Refining an antibody Fv against a phage head closure protein

The target is a phage head closure protein from Bacteroidales, and the sequence used here may be just one domain of it.

Target sequence: MRAGQLNEHIVFQELITTISETGAQRREYQDVLSIKAKRKKITTAIGDGEEAKEAFIGNTVIFQCRKYPEINEDMRIRWQGRTYGITLLDYQREDNTYIITCSKINK

Starting binder: VH: QVQLVQSGAEVKKPGASVKVSCKASGYTFTRSVMHWVRQAPGQGLEWMGETFAKTGTTTYNEKFKGKATMTRDTSTSTAYMELSSLRSEDTAVYYCTITGLFKTQFKYWGQGTLVTVSS VL: DIVMTQTPLSLSVTPGQPASISCRSSQSLLNEFDENELEWYLQKPGQSPKLLIYKVSERESGVPDRFSGSGSGTDFTLKISRVEAEDVGVYYCFQDVYGTKTFGQGTKLEIK

Predicted starting complex, target first:
């Protein structure tokens, strides 16, 4: 079990439609942006006035990265050989970063 | 291979508007962020704003809000920057440049478009 | 907005001699990820700007090794170990750490 923030390298992907020489359409995710990020701990509040517990919840991962205009909720994140869908993209105006809540896309 | 080709020089009177184009080729346009940079005669470079080509989402430098309108057409792989209510101090060269494509730096630039505002 | 201040604004150099350009930012360019995000661009006469250095000290592909960058926090330097005639133009430092992207005023390099 680990607590705190971990420095990571993440790759954003977007769905690209391409047309083959024969005119067939292909839709596949392609890498579009590779950046540094911090992995955030997940804190939950439980019960009346109880302190929030630090936890990693299942297939959920939270990243913080610098804002880039390419980043949007339709993208996926590739990290440590796995692919994640973006469920929340939360802009932090004070430091110009995104807090990104992601869910692992199961096999 | 990556190429950004801008529209030609423009001469305008005060109060008019102008629309500068930047046609991209050699890469997948929707994977890039288009930026516009101004250079007044004898002056330095100023970042004006950026547009994500896929969505059209635009962020302006506060200095140019209300003056500049940045758009794009994904079917022609072309970005546009329109300047309204032109004044003599809007005389400058306007460059397009891109980020994205695994790059966060301005590696590829258009040739620049001179806009001259004179009475 | 971050102010990027270059010194000198102009310099004249004998070919083969070194040149040094300073860039100072009004705020630290060290981001929350412990990266100094400073770039240097060269605009040769009649040309569009061209990337020379990124992340303070990384040379872009095709940039000669006589160009080097250094510094951290608020103070940065571009050095040319031996100036050549093709190095004439205006040099700009550039930051992209905060929301508004900012160039320095430029430093014009000329040959004596």
């Amino acid at each position: 079990m680990r607590a705190g923030q971990l420095n990571e390298h993440i790759v954003f992907q977007e769905l690209i439609t391409t047309i083959s020489e024969t005119g067939a359409q292909r839709r596949e995710y392609q890498d579009v942006l590779s950046i540094k990020a911090k992995r955030k701990k997940i804190t939950t509040a439980i019960g009346d006035g109880e302190e929030a517990k630090e936890a990693f919840i299942g297939n959920t991962v939270i990243f913080q990265c610098r804002k880039y205009p390419e980043i949007n909720e339709d993208m996926r994140i590739r990290w440590q050989g796995r692919t994640y869908g973006i469920t929340l993209l939360d802009y932090q105006r004070e430091d110009n970063t995104y807090i990104i809540t992601c869910s692992k896309i199961n096999k | 291979q990556v190429q950004l080709v801008q529209s030609g020089a423009e001469v305008k009177k005060p109060g008019a508007s102008v629309k500068v184009s930047c046609k991209a080729s050699g890469y997948t346009f929707t994977r890039s962020v288009m930026h516009w940079v101004r250079q007044a005669p004898g002056q330095g470079l100023e970042w004006m704003g950026e547009t994500f080509a896929k969505t059209g989402t635009t962020t302006y430098n506060e200095k140019f809000k209300g003056k500049a309108t940045m758009t794009r057409d994904t079917s022609t792989s072309t970005a546009y920057m329109e300047l309204s209510s032109l004044r003599s101090e809007d005389t400058a060269v306007y460059y397009c440049t891109i980020t994205g494509l695994f790059k966060t730096q301005f590696k590829y630039w258009g040739q620049g478009t001179l806009v001259t505002v004179s009475s | 907005d971050i102010v990027m201040t270059q010194t000198p604004l102009s310099l004249s150099v004998t070919p083969g001699q070194p040149a040094s350009i300073s860039c100072r930012s009004s705020q630290s360019l060290l981001n929350e990820f412990d990266e100094n995000e400073l770039e240097w661009y060269l605009q040769k006469p009649g040309q569009s700007p061209k990337l020379l250095i990124y992340k303070v000290s990384e040379r872009e592909s095709g940039v000669p090794d006589r160009f080097s960058g250094s510094g951290s926090g608020t103070d940065f330097t571009l050095k040319i170990s031996r100036v050549e005639a093709e190095d004439v133009g205006v040099y700009y430092c550039f930051q992209d750490v905060y929301g508004t992207k900012t160039f320095g005023q430029g430093t014009k390099l000329e040959i004596k």

The site combines strands, which carry E14, V32, L33, K36, K38 and R66, with a loop running from K67 to N72. Numbering is sequential along each chain. Binder residues are marked VH or VL, and unmarked residues belong to the target. All structures and binding outcomes here are predictions, with no measured affinities behind them.

At the start, VH F52 rests on P69 and E70, and VH F102 lies along D31 to S34. VL F33 covers A37, K38 and Q64 to R66, while VL D96 forms a salt bridge with R66. Each variant is compared with the reference, the best design so far.

The first variant carries VH G100L, which is predicted to help binding greatly. Like the glycine, this CDR-H3 leucine only grazes E70, but the binder settles differently. VH E50 gains a salt bridge to K67, VH T59 hydrogen bonds to the same lysine, and VH F102 trades D31 for Y68, which VH T104 releases. Replacing a flexible glycine may restrict the loop to a more useful shape. This variant becomes the reference.

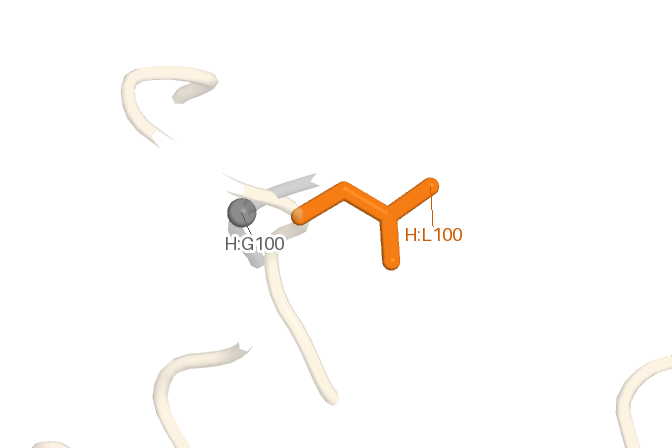
VH G100L, with the old residue in gray and the new in orange; target residues, blue in the close-ups, are too distant to appear here. These views use one predicted model apiece and draw its polar contacts as dashes; the description keeps to bonds found in a majority of the models.

Were the binder to take on VH F52L, the predicted result would be a loss of binding. The CDR-H2 phenylalanine covers P69 and E70, whereas leucine keeps only E70, and neighboring VH V33 and VH E50 lose packing too. A flat aromatic face probably suits the proline ring better, so phenylalanine stays.

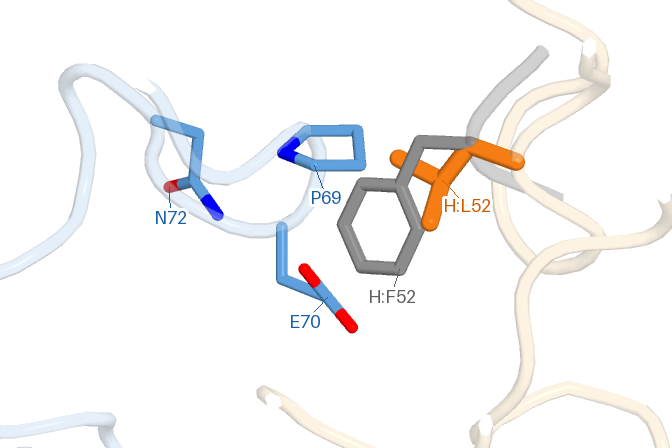
VH F52L beside target P69, E70 and N72.

Carrying VL V97I, the binder is expected to bind much like the reference. The CDR-L3 valine only brushes D95 and N96, and the isoleucine variant makes a backbone hydrogen bond to N96. That bond brings no clear benefit, and the substitution is not kept.

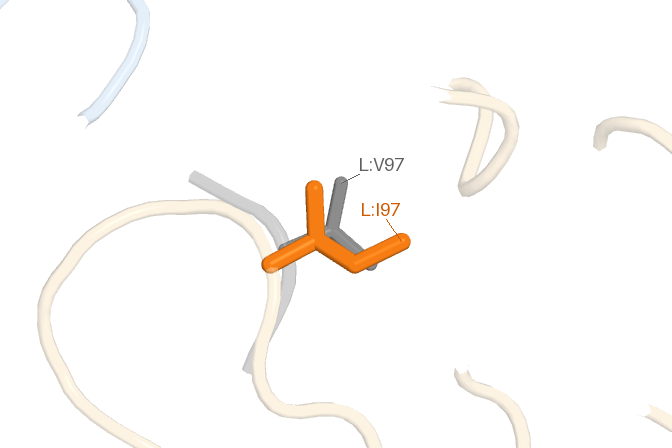
VL V97I, with no target residue near enough to draw.

With VH V33F and VL T100L present, the modelled hold on the target loosens sharply. In the reference, VH V33 fits against P69 and E70, and VL T100 lightly touches R93. The variant cannot be placed reliably. Phenylalanine may crowd the target loop, but the leucine could also be responsible.

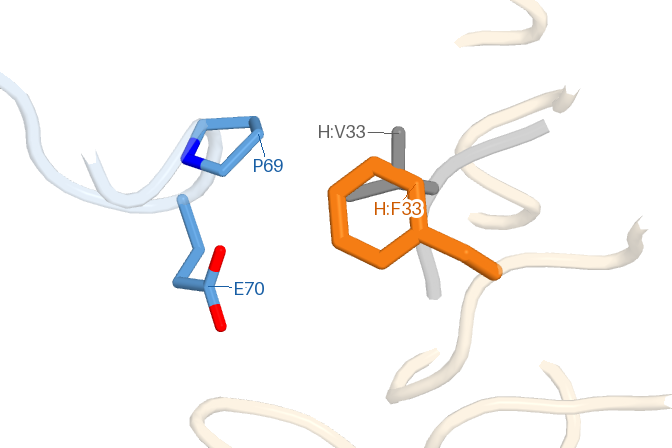
VH V33F with target P69 and E70.

The VH F102S variant's predicted affinity sinks far below that of the reference. This CDR-H3 phenylalanine packs against V32, L33, Y68 and E70, and hydrogen bonds to E70 through the backbone. With serine, no dependable binding arrangement emerges. A small polar side chain presumably cannot replace a ring that spans a largely hydrophobic patch between strand and loop.

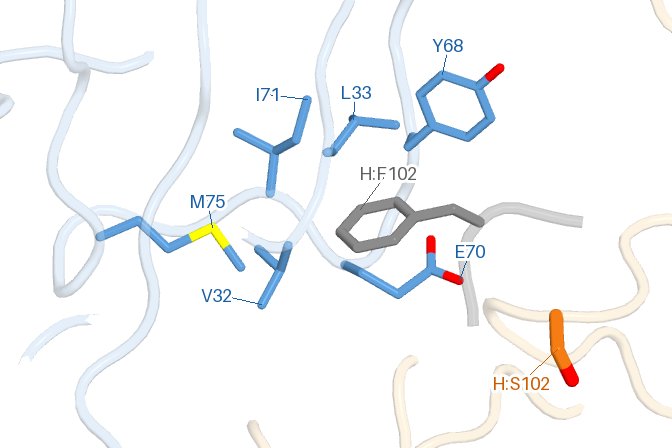
VH F102S overlaid on the reference pose, with target V32, L33, Y68, E70, I71 and M75.

Next comes VH T104I with VL V97T, a pairing predicted to hurt binding badly. Both original residues are peripheral, VH T104 near R66 and Y68, and VL V97 near D95 and N96. The variant's position on the target is uncertain, and those faint contacts do not explain so large a loss.

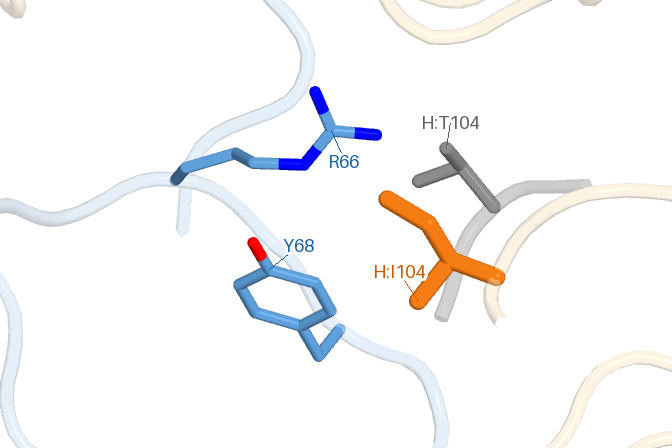
VH T104I overlaid on the reference pose, with target R66 and Y68.

Adopting VH E50K/F102Y would bring a large loss of computed binding. VH E50 pairs with K67 and touches P69, so lysine would turn an attraction into a likely repulsion. Tyrosine keeps the ring at VH 102 but brings a hydroxyl to the patch around V32 and L33. No trustworthy complex results, and the two effects cannot be separated.

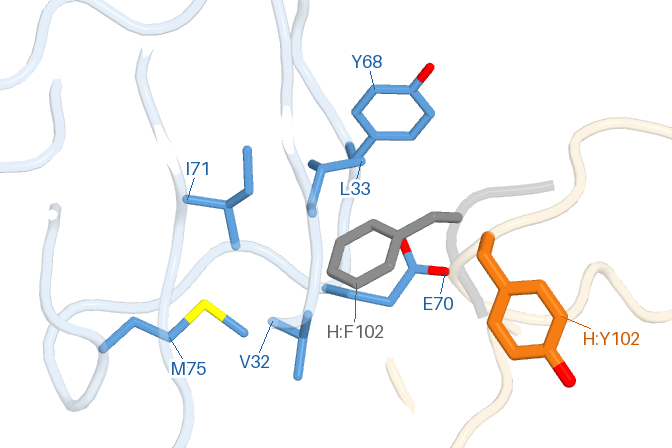
VH F102Y overlaid on the reference pose, with target V32, L33, Y68, E70, I71 and M75.

Carrying VH Q105E and VL G99P, the binder is predicted to bind better than the reference. VH 105 makes no lasting target contact in either form. In CDR-L3, glycine only skims Y91, R93 and N96, whereas proline packs against R93 and N96 and may stiffen the loop. VL D34 gains a salt bridge to R66 and VL V97 a backbone hydrogen bond to N96, while VH K54 loses its pairing with E14. Proline makes the more visible change, but neither substitution is tested alone. Both enter the new reference.

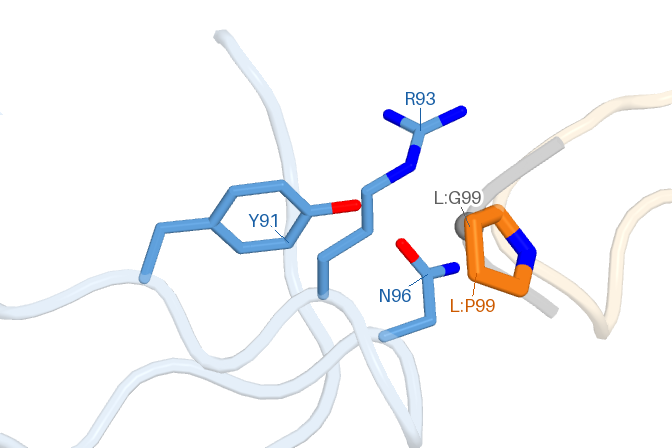
VL G99P with target Y91, R93 and N96.

With VL Y98L in place, the predicted hold loosens greatly. The tyrosine has only slight contact with N96, and leucine is similarly marginal against E94 and N96. Elsewhere, VH L101 and VH F102 gain hydrophobic contacts, but VH V33 leaves E70 and the framework residue VH E62 loses its salt bridge to R93. The tyrosine may support the interface indirectly, and it is retained.

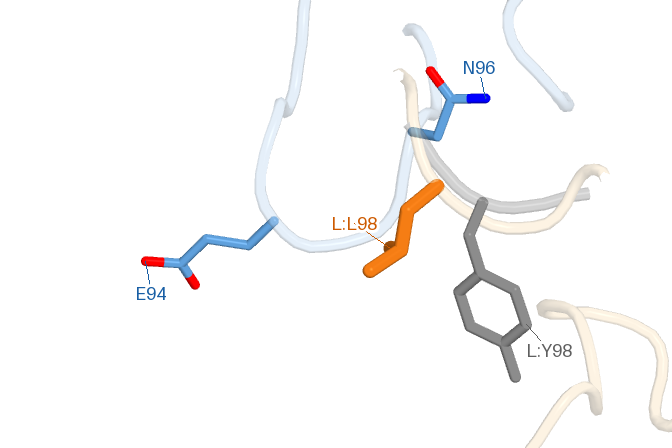
VL Y98L with target E94 and N96.

The VH L100Y variant's computed affinity stays about level with the reference. Tyrosine, like leucine, hardly reaches E70, and VH L101 loses its packing there. Since two quite different side chains perform alike, the earlier gain plausibly comes from replacing glycine more than from a specific fit. Leucine stays.

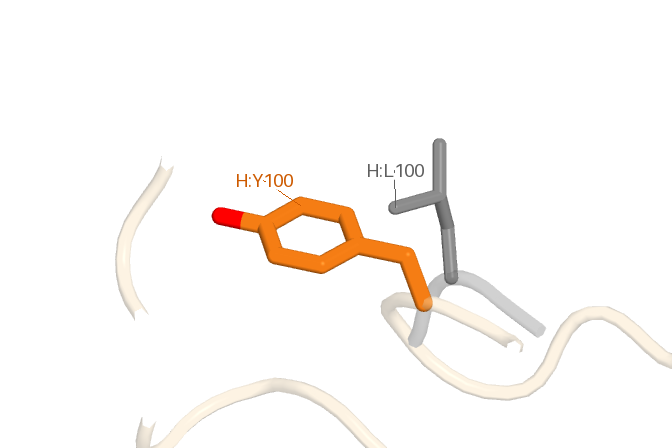
VH L100Y, with no target residue within drawing distance.

VL E32K/F33S, in CDR-L1, is predicted to weaken binding severely. The glutamate's salt bridge to K38 disappears, and the lysine lies against D95 instead. Serine just touches K36, where phenylalanine covered A37, K38, Q64, C65, R66 and T97. The binder shifts, and VL D34 parts from R66. Both the reversed charge and the missing ring could contribute.

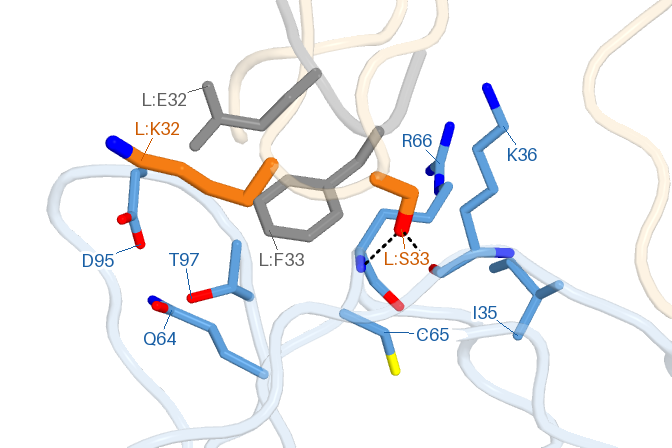
VL E32K/F33S with target I35, K36, Q64, C65, R66, D95 and T97.

Were the binder to take on VL D96S/P99G, its predicted binding would fall steeply. Serine preserves the backbone hydrogen bond to R66 but cannot form the salt bridge, and glycine gives up the packing on R93 and N96. In the altered pose, VH K54 replaces VH R31 as the partner of E14, and VH E62 loses R93. Extra packing by VH F102 evidently does not compensate.

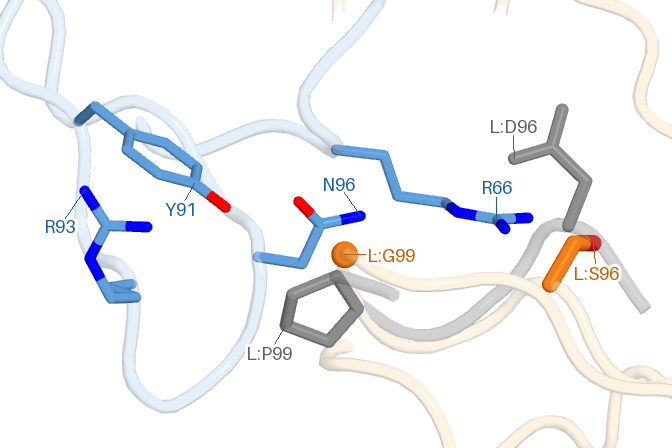
VL D96S/P99G with target R66, Y91, R93 and N96.

Carrying VH V33T/T104D, the binder is expected to bind far worse than the reference. Threonine at VH 33 keeps P69 but loses E70. Aspartate at VH 104 turns a glancing contact with R66 into a salt bridge, yet the binder moves, separating VH E50 from P69 and VH E62 from R93. An attractive new charge pair does not guarantee a better interface overall.

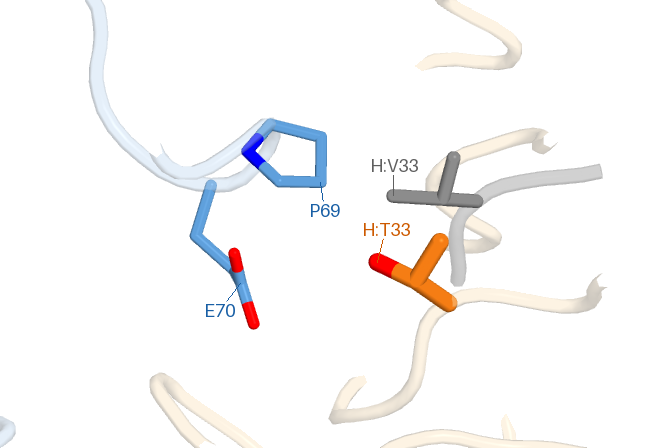
VH V33T with target P69 and E70.

With VH E50H/K54Y present, the modelled hold weakens drastically, and the binder finds no reliable placement. Histidine removes the negative charge facing K67, while VH K54 has no stable target contact to lose in this reference. That makes VH 50 the likelier cause, though the tyrosine cannot be excluded.

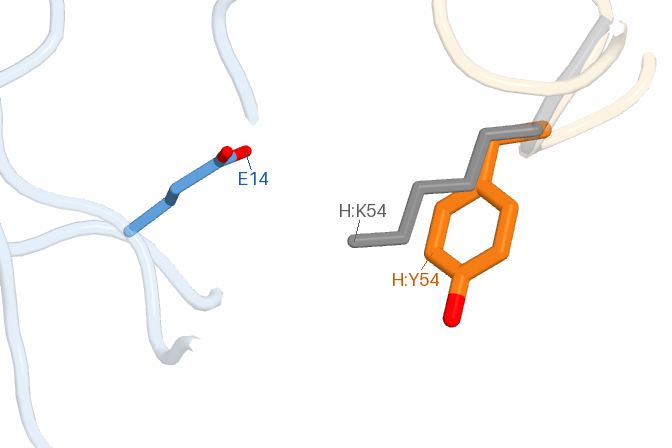
VH K54Y overlaid on the reference pose, with target E14.

The VH R31G/E50K variant's predicted affinity drops far below that of the reference. Glycine removes the arginine that pairs with E14, and lysine again puts a positive charge opposite K67. The complex is too uncertain to show new contacts. Every variant replacing VH E50 fares badly, although each carries a second substitution.

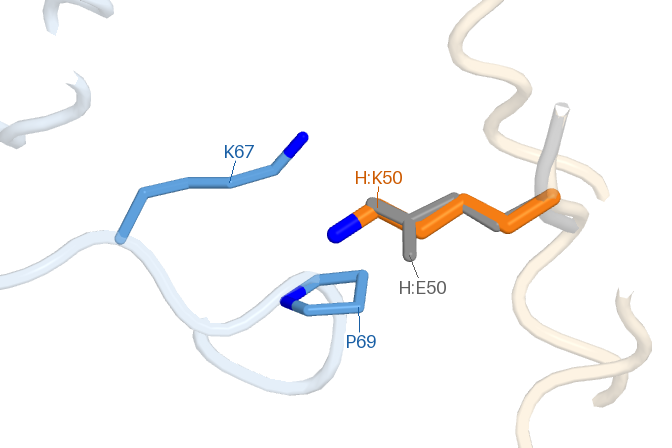
VH E50K overlaid on the reference pose, with target K67 and P69.

The best design overall carries VH G100L/Q105E and VL G99P. It is predicted to bind far better than the starting binder, with moderate confidence in the modelled interface.

Final binder: VH: QVQLVQSGAEVKKPGASVKVSCKASGYTFTRSVMHWVRQAPGQGLEWMGETFAKTGTTTYNEKFKGKATMTRDTSTSTAYMELSSLRSEDTAVYYCTITLLFKTEFKYWGQGTLVTVSS VL: DIVMTQTPLSLSVTPGQPASISCRSSQSLLNEFDENELEWYLQKPGQSPKLLIYKVSERESGVPDRFSGSGSGTDFTLKISRVEAEDVGVYYCFQDVYPTKTFGQGTKLEIK

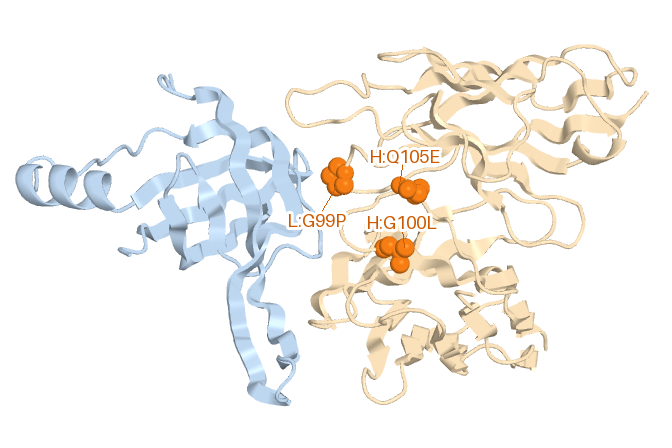
The final complex, with the target in pale blue, the binder in pale orange and the substituted side chains as orange spheres.

For this target, the predictions favor aromatic packing surrounded by complementary charges. The clearest cases are phenylalanine at VH 102, against V32, L33 and Y68, and at VH 52, against P69. Paired substitutions also suggest keeping VL F33 over the strands and a compact, nonpolar VH V33 beside the loop. Acidic side chains appear to suit the basic residues: VH E50 for K67, VH E62 for R93, VL E32 for K38, and VL D34 and VL D96 for R66. VH R31 supplies the opposite charge for E14.

Within the binder's loops, the predictions favor leucine or tyrosine over glycine at VH 100, tyrosine at VL 98, and proline at VL 99 in combination with VH E105. They argue against shrinking the aromatic residues, placing positive charges opposite the target's lysines, and assuming that a residue with little target contact is free to change.